# Fitting a Minibinder to a Pseudouridine Synthase

The target is a pseudouridine synthase from Bacillota, or possibly one domain of it: MRINKFIASCGIASRRKAEEMIQEGRVRINDSVVSDLSTKVSEIDIVKIDGKIISKVEEKYYYMLNKPIGYVSTAKDQFGRPSVVDFFDKKQRIYPVGRLDYDSRGLLLMTNDGDLTYALTHPKYHIEKIYEVIVSSTLSNSEIEKFKSGIDIGGYVTAKSRITFIGNTSYEVIIKEGKNRQIRKMFSALGKDVLDLKRVSIGKLKLMDLKEGTYRKLINEEVEYLKKICELKGE

The starting design is a minibinder of 72 residues: QDYTLEELYEMLEAAKDRFYGLFREEFALIERGYSPDSPEYQAAYDALFEALVDLEEILGDIEQKLIIEEHQ

The binder lays two helices across the target. Helix 1 covers the target's Arg93, Tyr95, Gly114, Asp115 and Tyr118. Helix 2 runs from the target's Ala75 and Val85, past Arg99 and Pro123, out to Tyr156, while the connecting loop meets its Lys90 and Lys91. Every structure and outcome here comes from prediction, and none has been measured.

## Phe49 to Tyr

The binder's Phe49, on helix 2, rests against the target's Thr74, Ala75, Val85, Tyr95 and Pro96. What happens when a swap to Tyr adds a hydroxyl to its ring?

The variant underperforms the starting design in silico. Tyr keeps the target's Thr74 and Pro96 and reaches Ser73, but loses Ala75, Val85 and Tyr95. This largely nonpolar patch probably accommodates a polar tip poorly, so the ring shifts.

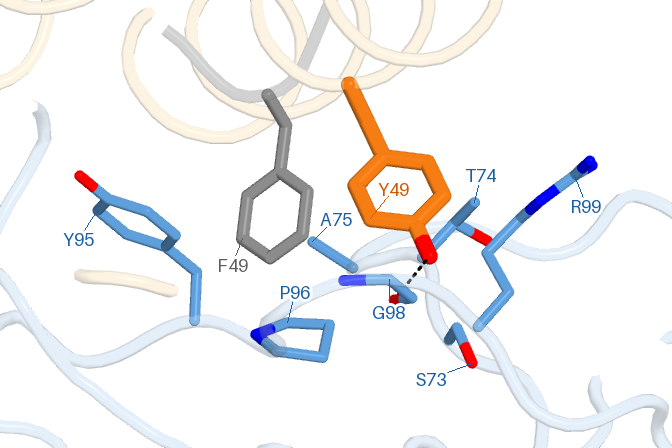
Phe49 to Tyr, with the old side chain in gray, the new one in orange, and target residues including Ser73, Thr74 and Pro96 in blue. Dashes in these pictures mark polar contacts in a single prediction; the text follows the consensus of the predictions, so the two can differ.

## Glu63 to Asp

Farther along helix 2, the binder's Glu63 lies against the target's Pro123 and Glu177. Does it matter if Asp holds the same charge on a shorter side chain?

Predicted binding is about the same, and Glu stays. Asp still touches the target's Pro123, and its negative charge sits near that of Glu177. Any repulsion between the two apparently costs little.

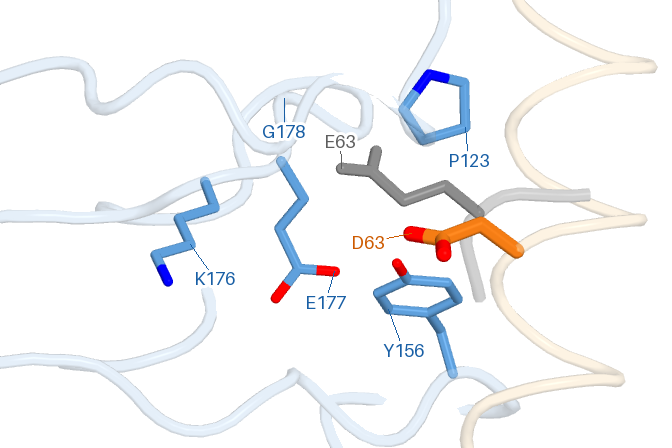
Glu63 to Asp, beside the target's Pro123 and Glu177.

## Phe49 to Asn

The binder's Phe49 spreads its ring over the target patch that includes Ala75, Val85 and Tyr95. How does small, polar Asn fare there?

The swap is predicted to destabilize the complex severely, and the binder can no longer be placed reliably enough to read its contacts. Taken with the Tyr variant, this suggests that the patch needs a large, wholly nonpolar side chain.

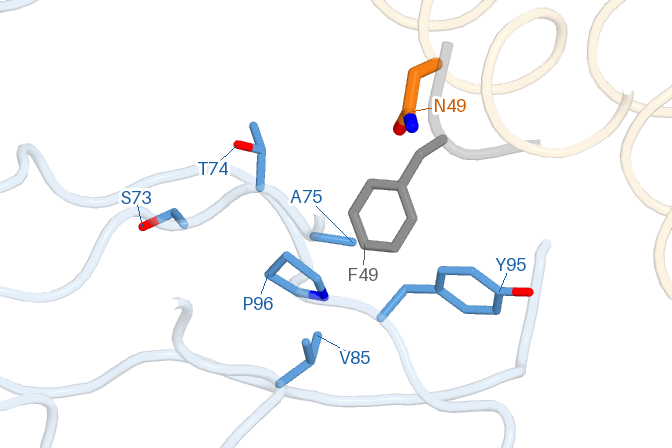
The site of Phe49 to Asn, with the target's Ala75, Val85, Tyr95 and Pro96.

## Arg32 to Met

On helix 1, the binder's Arg32 only grazes the target's Glu43 and Ile46. What comes of trading it for uncharged Met?

The variant performs much like the starting design in silico and is not kept. Met settles against the target's Ile46, a reasonable hydrophobic pairing, but this spot may be too peripheral for it to count.

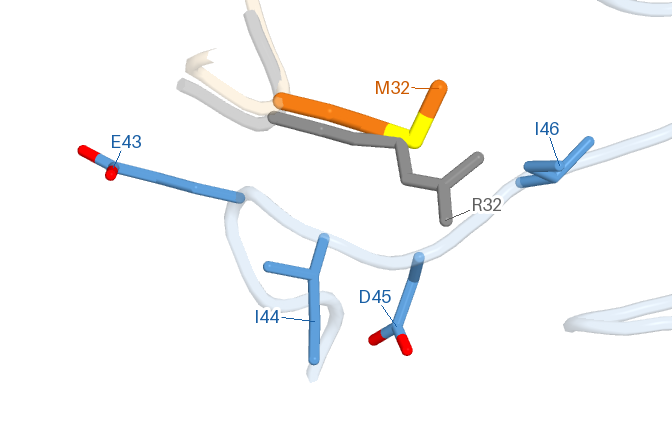
Arg32 to Met, near the target's Glu43 and Ile46.

## Phe27 to Asn

The binder's Phe27, also on helix 1, contacts three polar target residues: Ser55, Glu58 and Arg93. Would polar Asn suit that company?

By the model, this variant is less likely to bind. Asn makes only glancing contact with the target's Glu58 and Arg93. The binder's Tyr41 now reaches Arg93, but its Phe23 loses that residue, backbone hydrogen bond included, and its Leu48 leaves the target's Tyr95. Charged side chains have hydrocarbon stems, and a broad ring probably covers them better than a small amide does.

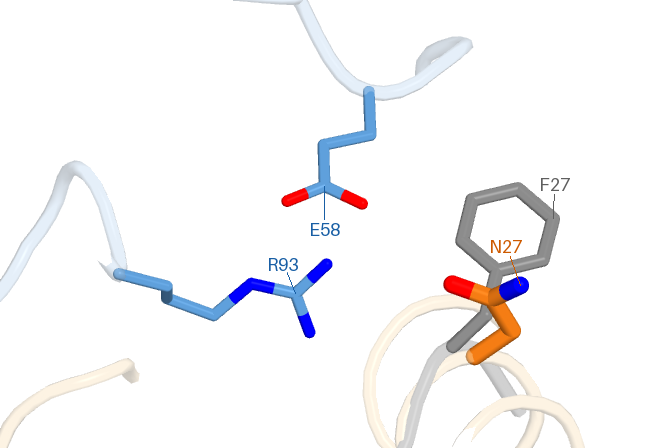
Phe27 to Asn by the target's Glu58 and Arg93, with the old binder laid onto the new pose.

## Phe27 to Met

Met is hydrophobic like Phe, but flexible. Can it stand in for the binder's Phe27 against the target's Ser55, Glu58 and Arg93?

The swap is predicted to impair binding greatly. Met retains the target's Glu58 and Arg93 and loses Ser55, while the binder's Phe49 picks up the target's Ser73. A flat ring may matter more here than hydrophobicity alone, though the contacts do not explain why Met costs more than Asn.

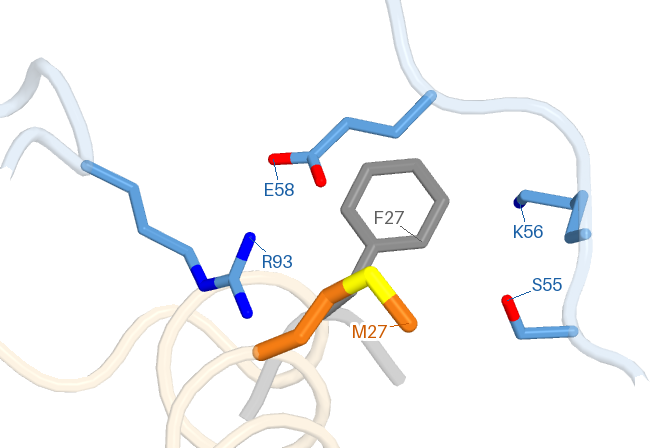
Phe27 to Met, among the target's Ser55, Lys56, Glu58 and Arg93.

## Glu63 to Arg

The binder's Glu63 touches the target's Pro123 and a fellow acid, Glu177. What does reversing its charge with Arg do?

The variant underperforms in silico. Arg keeps both contacts and adds a hydrogen bond to the backbone of the target's Thr121, but forms no salt bridge with Glu177. These contacts leave the decline unexplained.

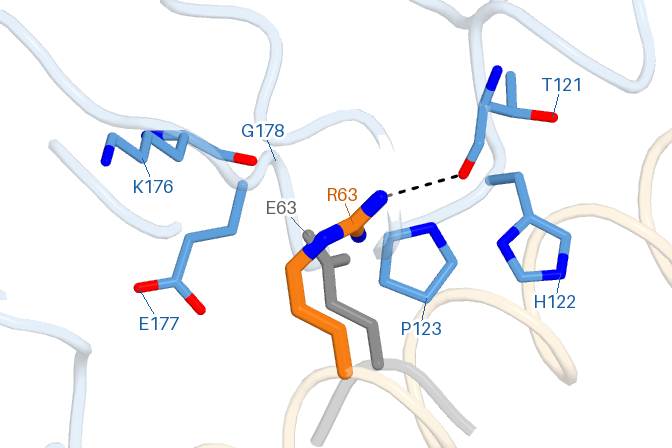
Glu63 to Arg, with the target's Thr121, Pro123 and Glu177.

## Arg32 to Pro

The binder's Arg32 merely brushes the target's Glu43 and Ile46. How much does a swap to Pro matter at such a position?

The model makes this variant far less likely to bind. Pro retains only a faint contact with the target's Glu43. Elsewhere, the binder's Phe23 loses the target's Arg93 and Asn112, while binder residues Tyr41 and Tyr45 find new contacts. Pro lacks the backbone NH that helical hydrogen bonding uses, so it probably distorts helix 1 and shifts the interface.

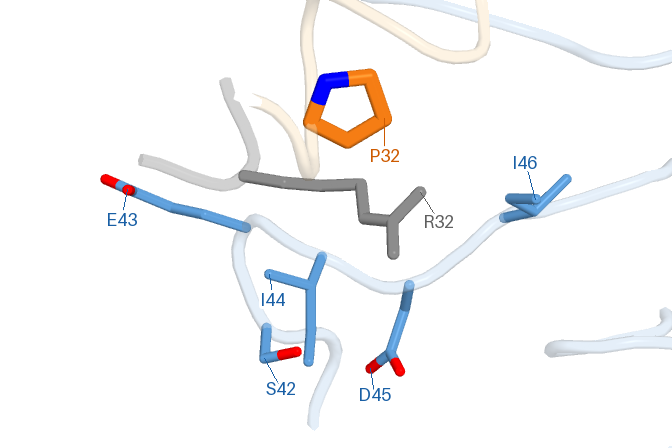
Arg32 to Pro, alongside the target's Glu43, Ile44 and Ile46.

## Tyr20 to Phe

The binder's Tyr20, on helix 1, lies over the target's Gly114 and Asp115 and hydrogen bonds to the latter. What follows when a swap to Phe removes its hydroxyl?

The swap is predicted to improve binding, and this variant replaces the start as the best design so far. Phe gives up the hydrogen bond, keeps both neighbors and adds the target's Tyr118. The binder's Glu31 also gains a salt bridge to the target's Lys56. The extra ring contact plausibly outweighs a hydrogen bond that water could supply as well.

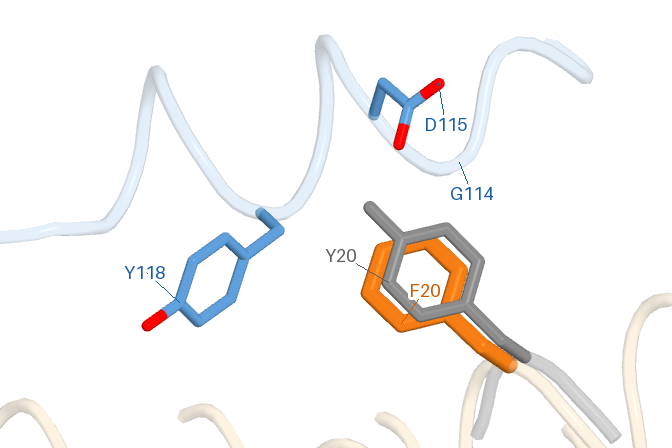
Tyr20 to Phe, against the target's Gly114, Asp115 and Tyr118.

## Tyr45 to Phe

On helix 2, the binder's Tyr45 touches the target's Ala75 and Tyr95 and hydrogen bonds to the backbone of Ile94. How does Phe do in its place?

This variant outperforms the best design so far in silico, so Phe45 is carried forward with Phe20. The ring now meets the target's Val85 and Tyr95. Among other shifts, the binder's Tyr41 gains a hydrogen bond to the target's Lys90 backbone, and binder Asp46 loses close contact with target Lys76. Without its hydroxyl, the ring may be freer to settle on nonpolar surface.

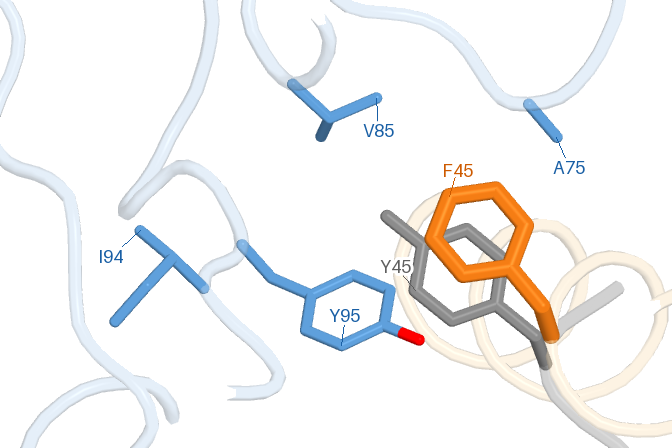
Tyr45 to Phe, with the target's Ala75, Val85, Ile94 and Tyr95.

## Phe27 to Tyr

In the best design so far, the binder's Phe27 lies against the target's Lys56, Glu58 and Arg93. What does the hydroxyl of Tyr change here?

The predicted stability of the complex hardly moves, and Phe stays. Tyr holds the target's Glu58 and Arg93 and exchanges Lys56 for Ser55. Set beside Asn and Met, this suggests that the aromatic ring is what counts.

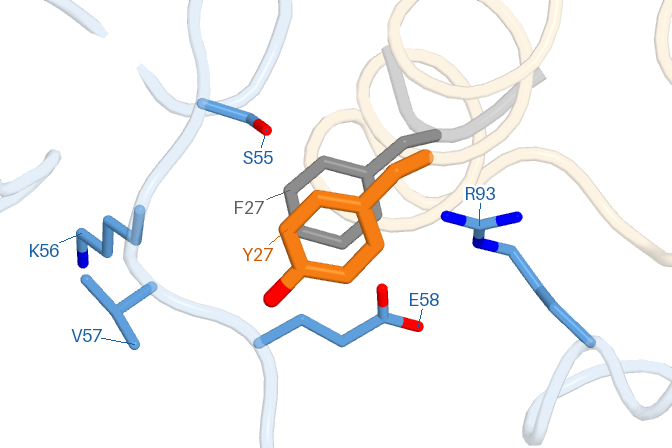
Phe27 to Tyr, near the target's Ser55, Lys56, Glu58 and Arg93.

## Phe23 to Asp

The binder's Phe23, on helix 1, contacts the target's Arg93, Asn112 and Gly114, with a backbone hydrogen bond to Arg93. What happens when this ring gives way to small, charged Asp?

The swap is predicted to stabilize the complex, and it joins Phe20 and Phe45 in the best design so far. Asp keeps the backbone bond, forms a salt bridge with the target's Arg93, and both touches and hydrogen bonds to Tyr95. The binder's Glu26 releases that tyrosine as its Phe19 moves into contact. A carboxylate able to pair with both a positive charge and a hydrogen bond donor probably suits this spot better than bulk does.

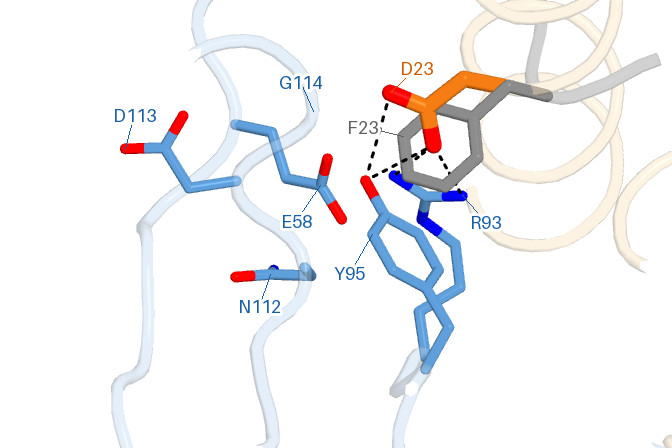
Phe23 to Asp, with the target's Arg93, Tyr95, Asn112 and Gly114.

## Glu63 to His

The binder's Glu63 now hydrogen bonds to the backbone of the target's Gly178, besides touching Pro123 and Glu177. How does a His ring compare?

By the model, the variant is about as likely to bind, and Glu remains. His preserves the contacts with the target's Pro123 and Glu177 but lacks the hydrogen bond, which suggests that this bond contributes little.

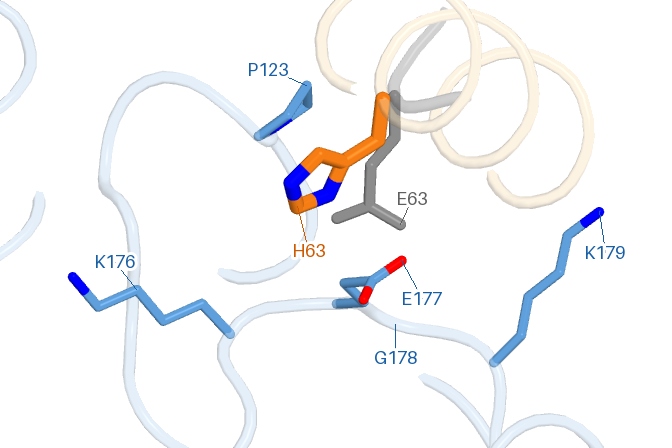
Glu63 to His, beside the target's Pro123, Glu177 and Gly178.

## Leu59 to Tyr

The binder's Leu59, on helix 2, nestles among the target's Tyr118, Thr121, His122 and Pro123. What does the larger Tyr make of that space?

It is predicted to impair binding, so Leu stays. Tyr keeps those neighbors and adds a hydrogen bond to the target's Tyr118 backbone. Along the helix, however, the binder's Glu56 and His71 lose hydrogen bonds to the target backbone at Gly98 and Val157, and binder Ile67 leaves target Glu177. The bigger ring probably nudges helix 2 out of position, at a cost that new contacts elsewhere do not repay.

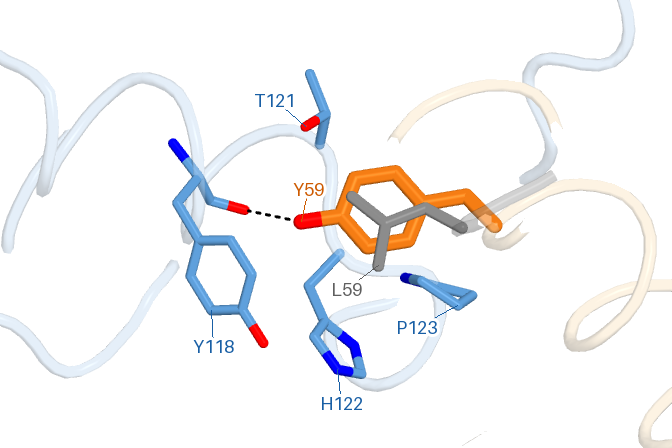
Leu59 to Tyr, among the target's Tyr118, Thr121, His122 and Pro123.

## Arg32 to Gln

The binder's Arg32 now rests on the target's Ile44 and Ile46 and hydrogen bonds to the Ile44 backbone. Does shorter, neutral Gln make a difference?

The variant roughly matches the best design so far in silico and is not kept. Gln gives up those contacts and only skims the target's Glu43, so side-chain contacts here seem to carry little weight.

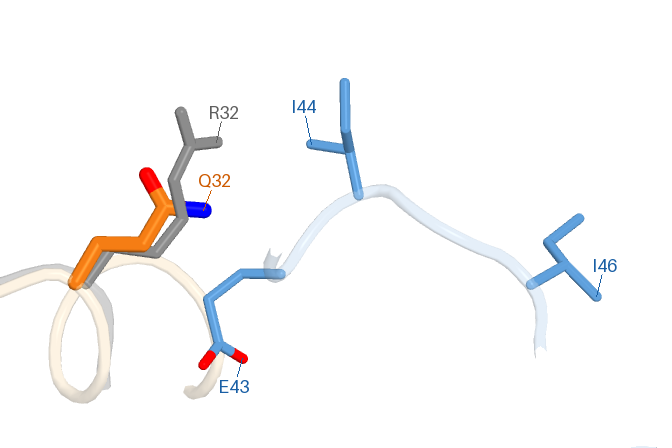
Arg32 to Gln, near the target's Glu43, Ile44 and Ile46.

## Tyr20 to Phe, Phe23 to Asp and Tyr45 to Phe together

The best design overall carries these three swaps. It far outperforms the start in silico, and its interface is predicted with confidence.

Its sequence is: QDYTLEELYEMLEAAKDRFFGLDREEFALIERGYSPDSPEYQAAFDALFEALVDLEEILGDIEQKLIIEEHQ

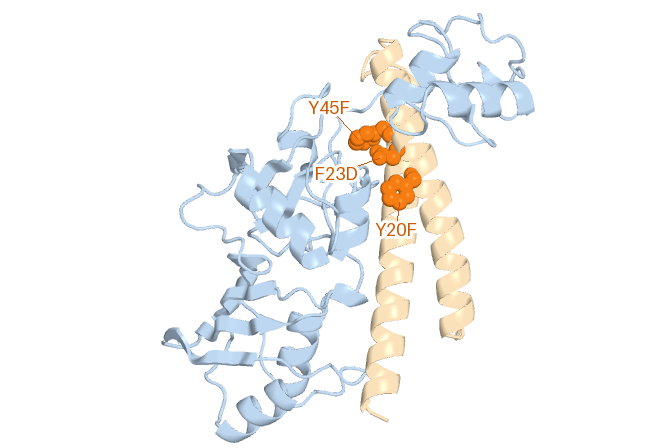
The whole final complex, with the target in pale blue, the binder in pale orange, and the side chains that differ from the start as orange spheres.

What, then, does this target want from a binder? On helix 1, the predictions favor Phe at position 20, against the target's Gly114, Asp115 and Tyr118. Around the target's Arg93, they favor Asp at binder position 23 and an aromatic ring, Phe or Tyr, at 27. On helix 2, they favor Phe at 45 and 49 for the target's patch around Ala75 and Val85, and Leu over Tyr at 59. The binder's Glu26 and Glu56 make modelled salt bridges to the target's Arg93 and Arg99, though no variant tests them.

The predictions argue against polar groups at binder position 49, losing the ring at 27, extra bulk at 59, Pro at 32 and Arg at 63. Positions 32 and 63 tolerate the other swaps tried. Across this surface, the model appears to reward a well-seated side chain more consistently than an added hydrogen bond.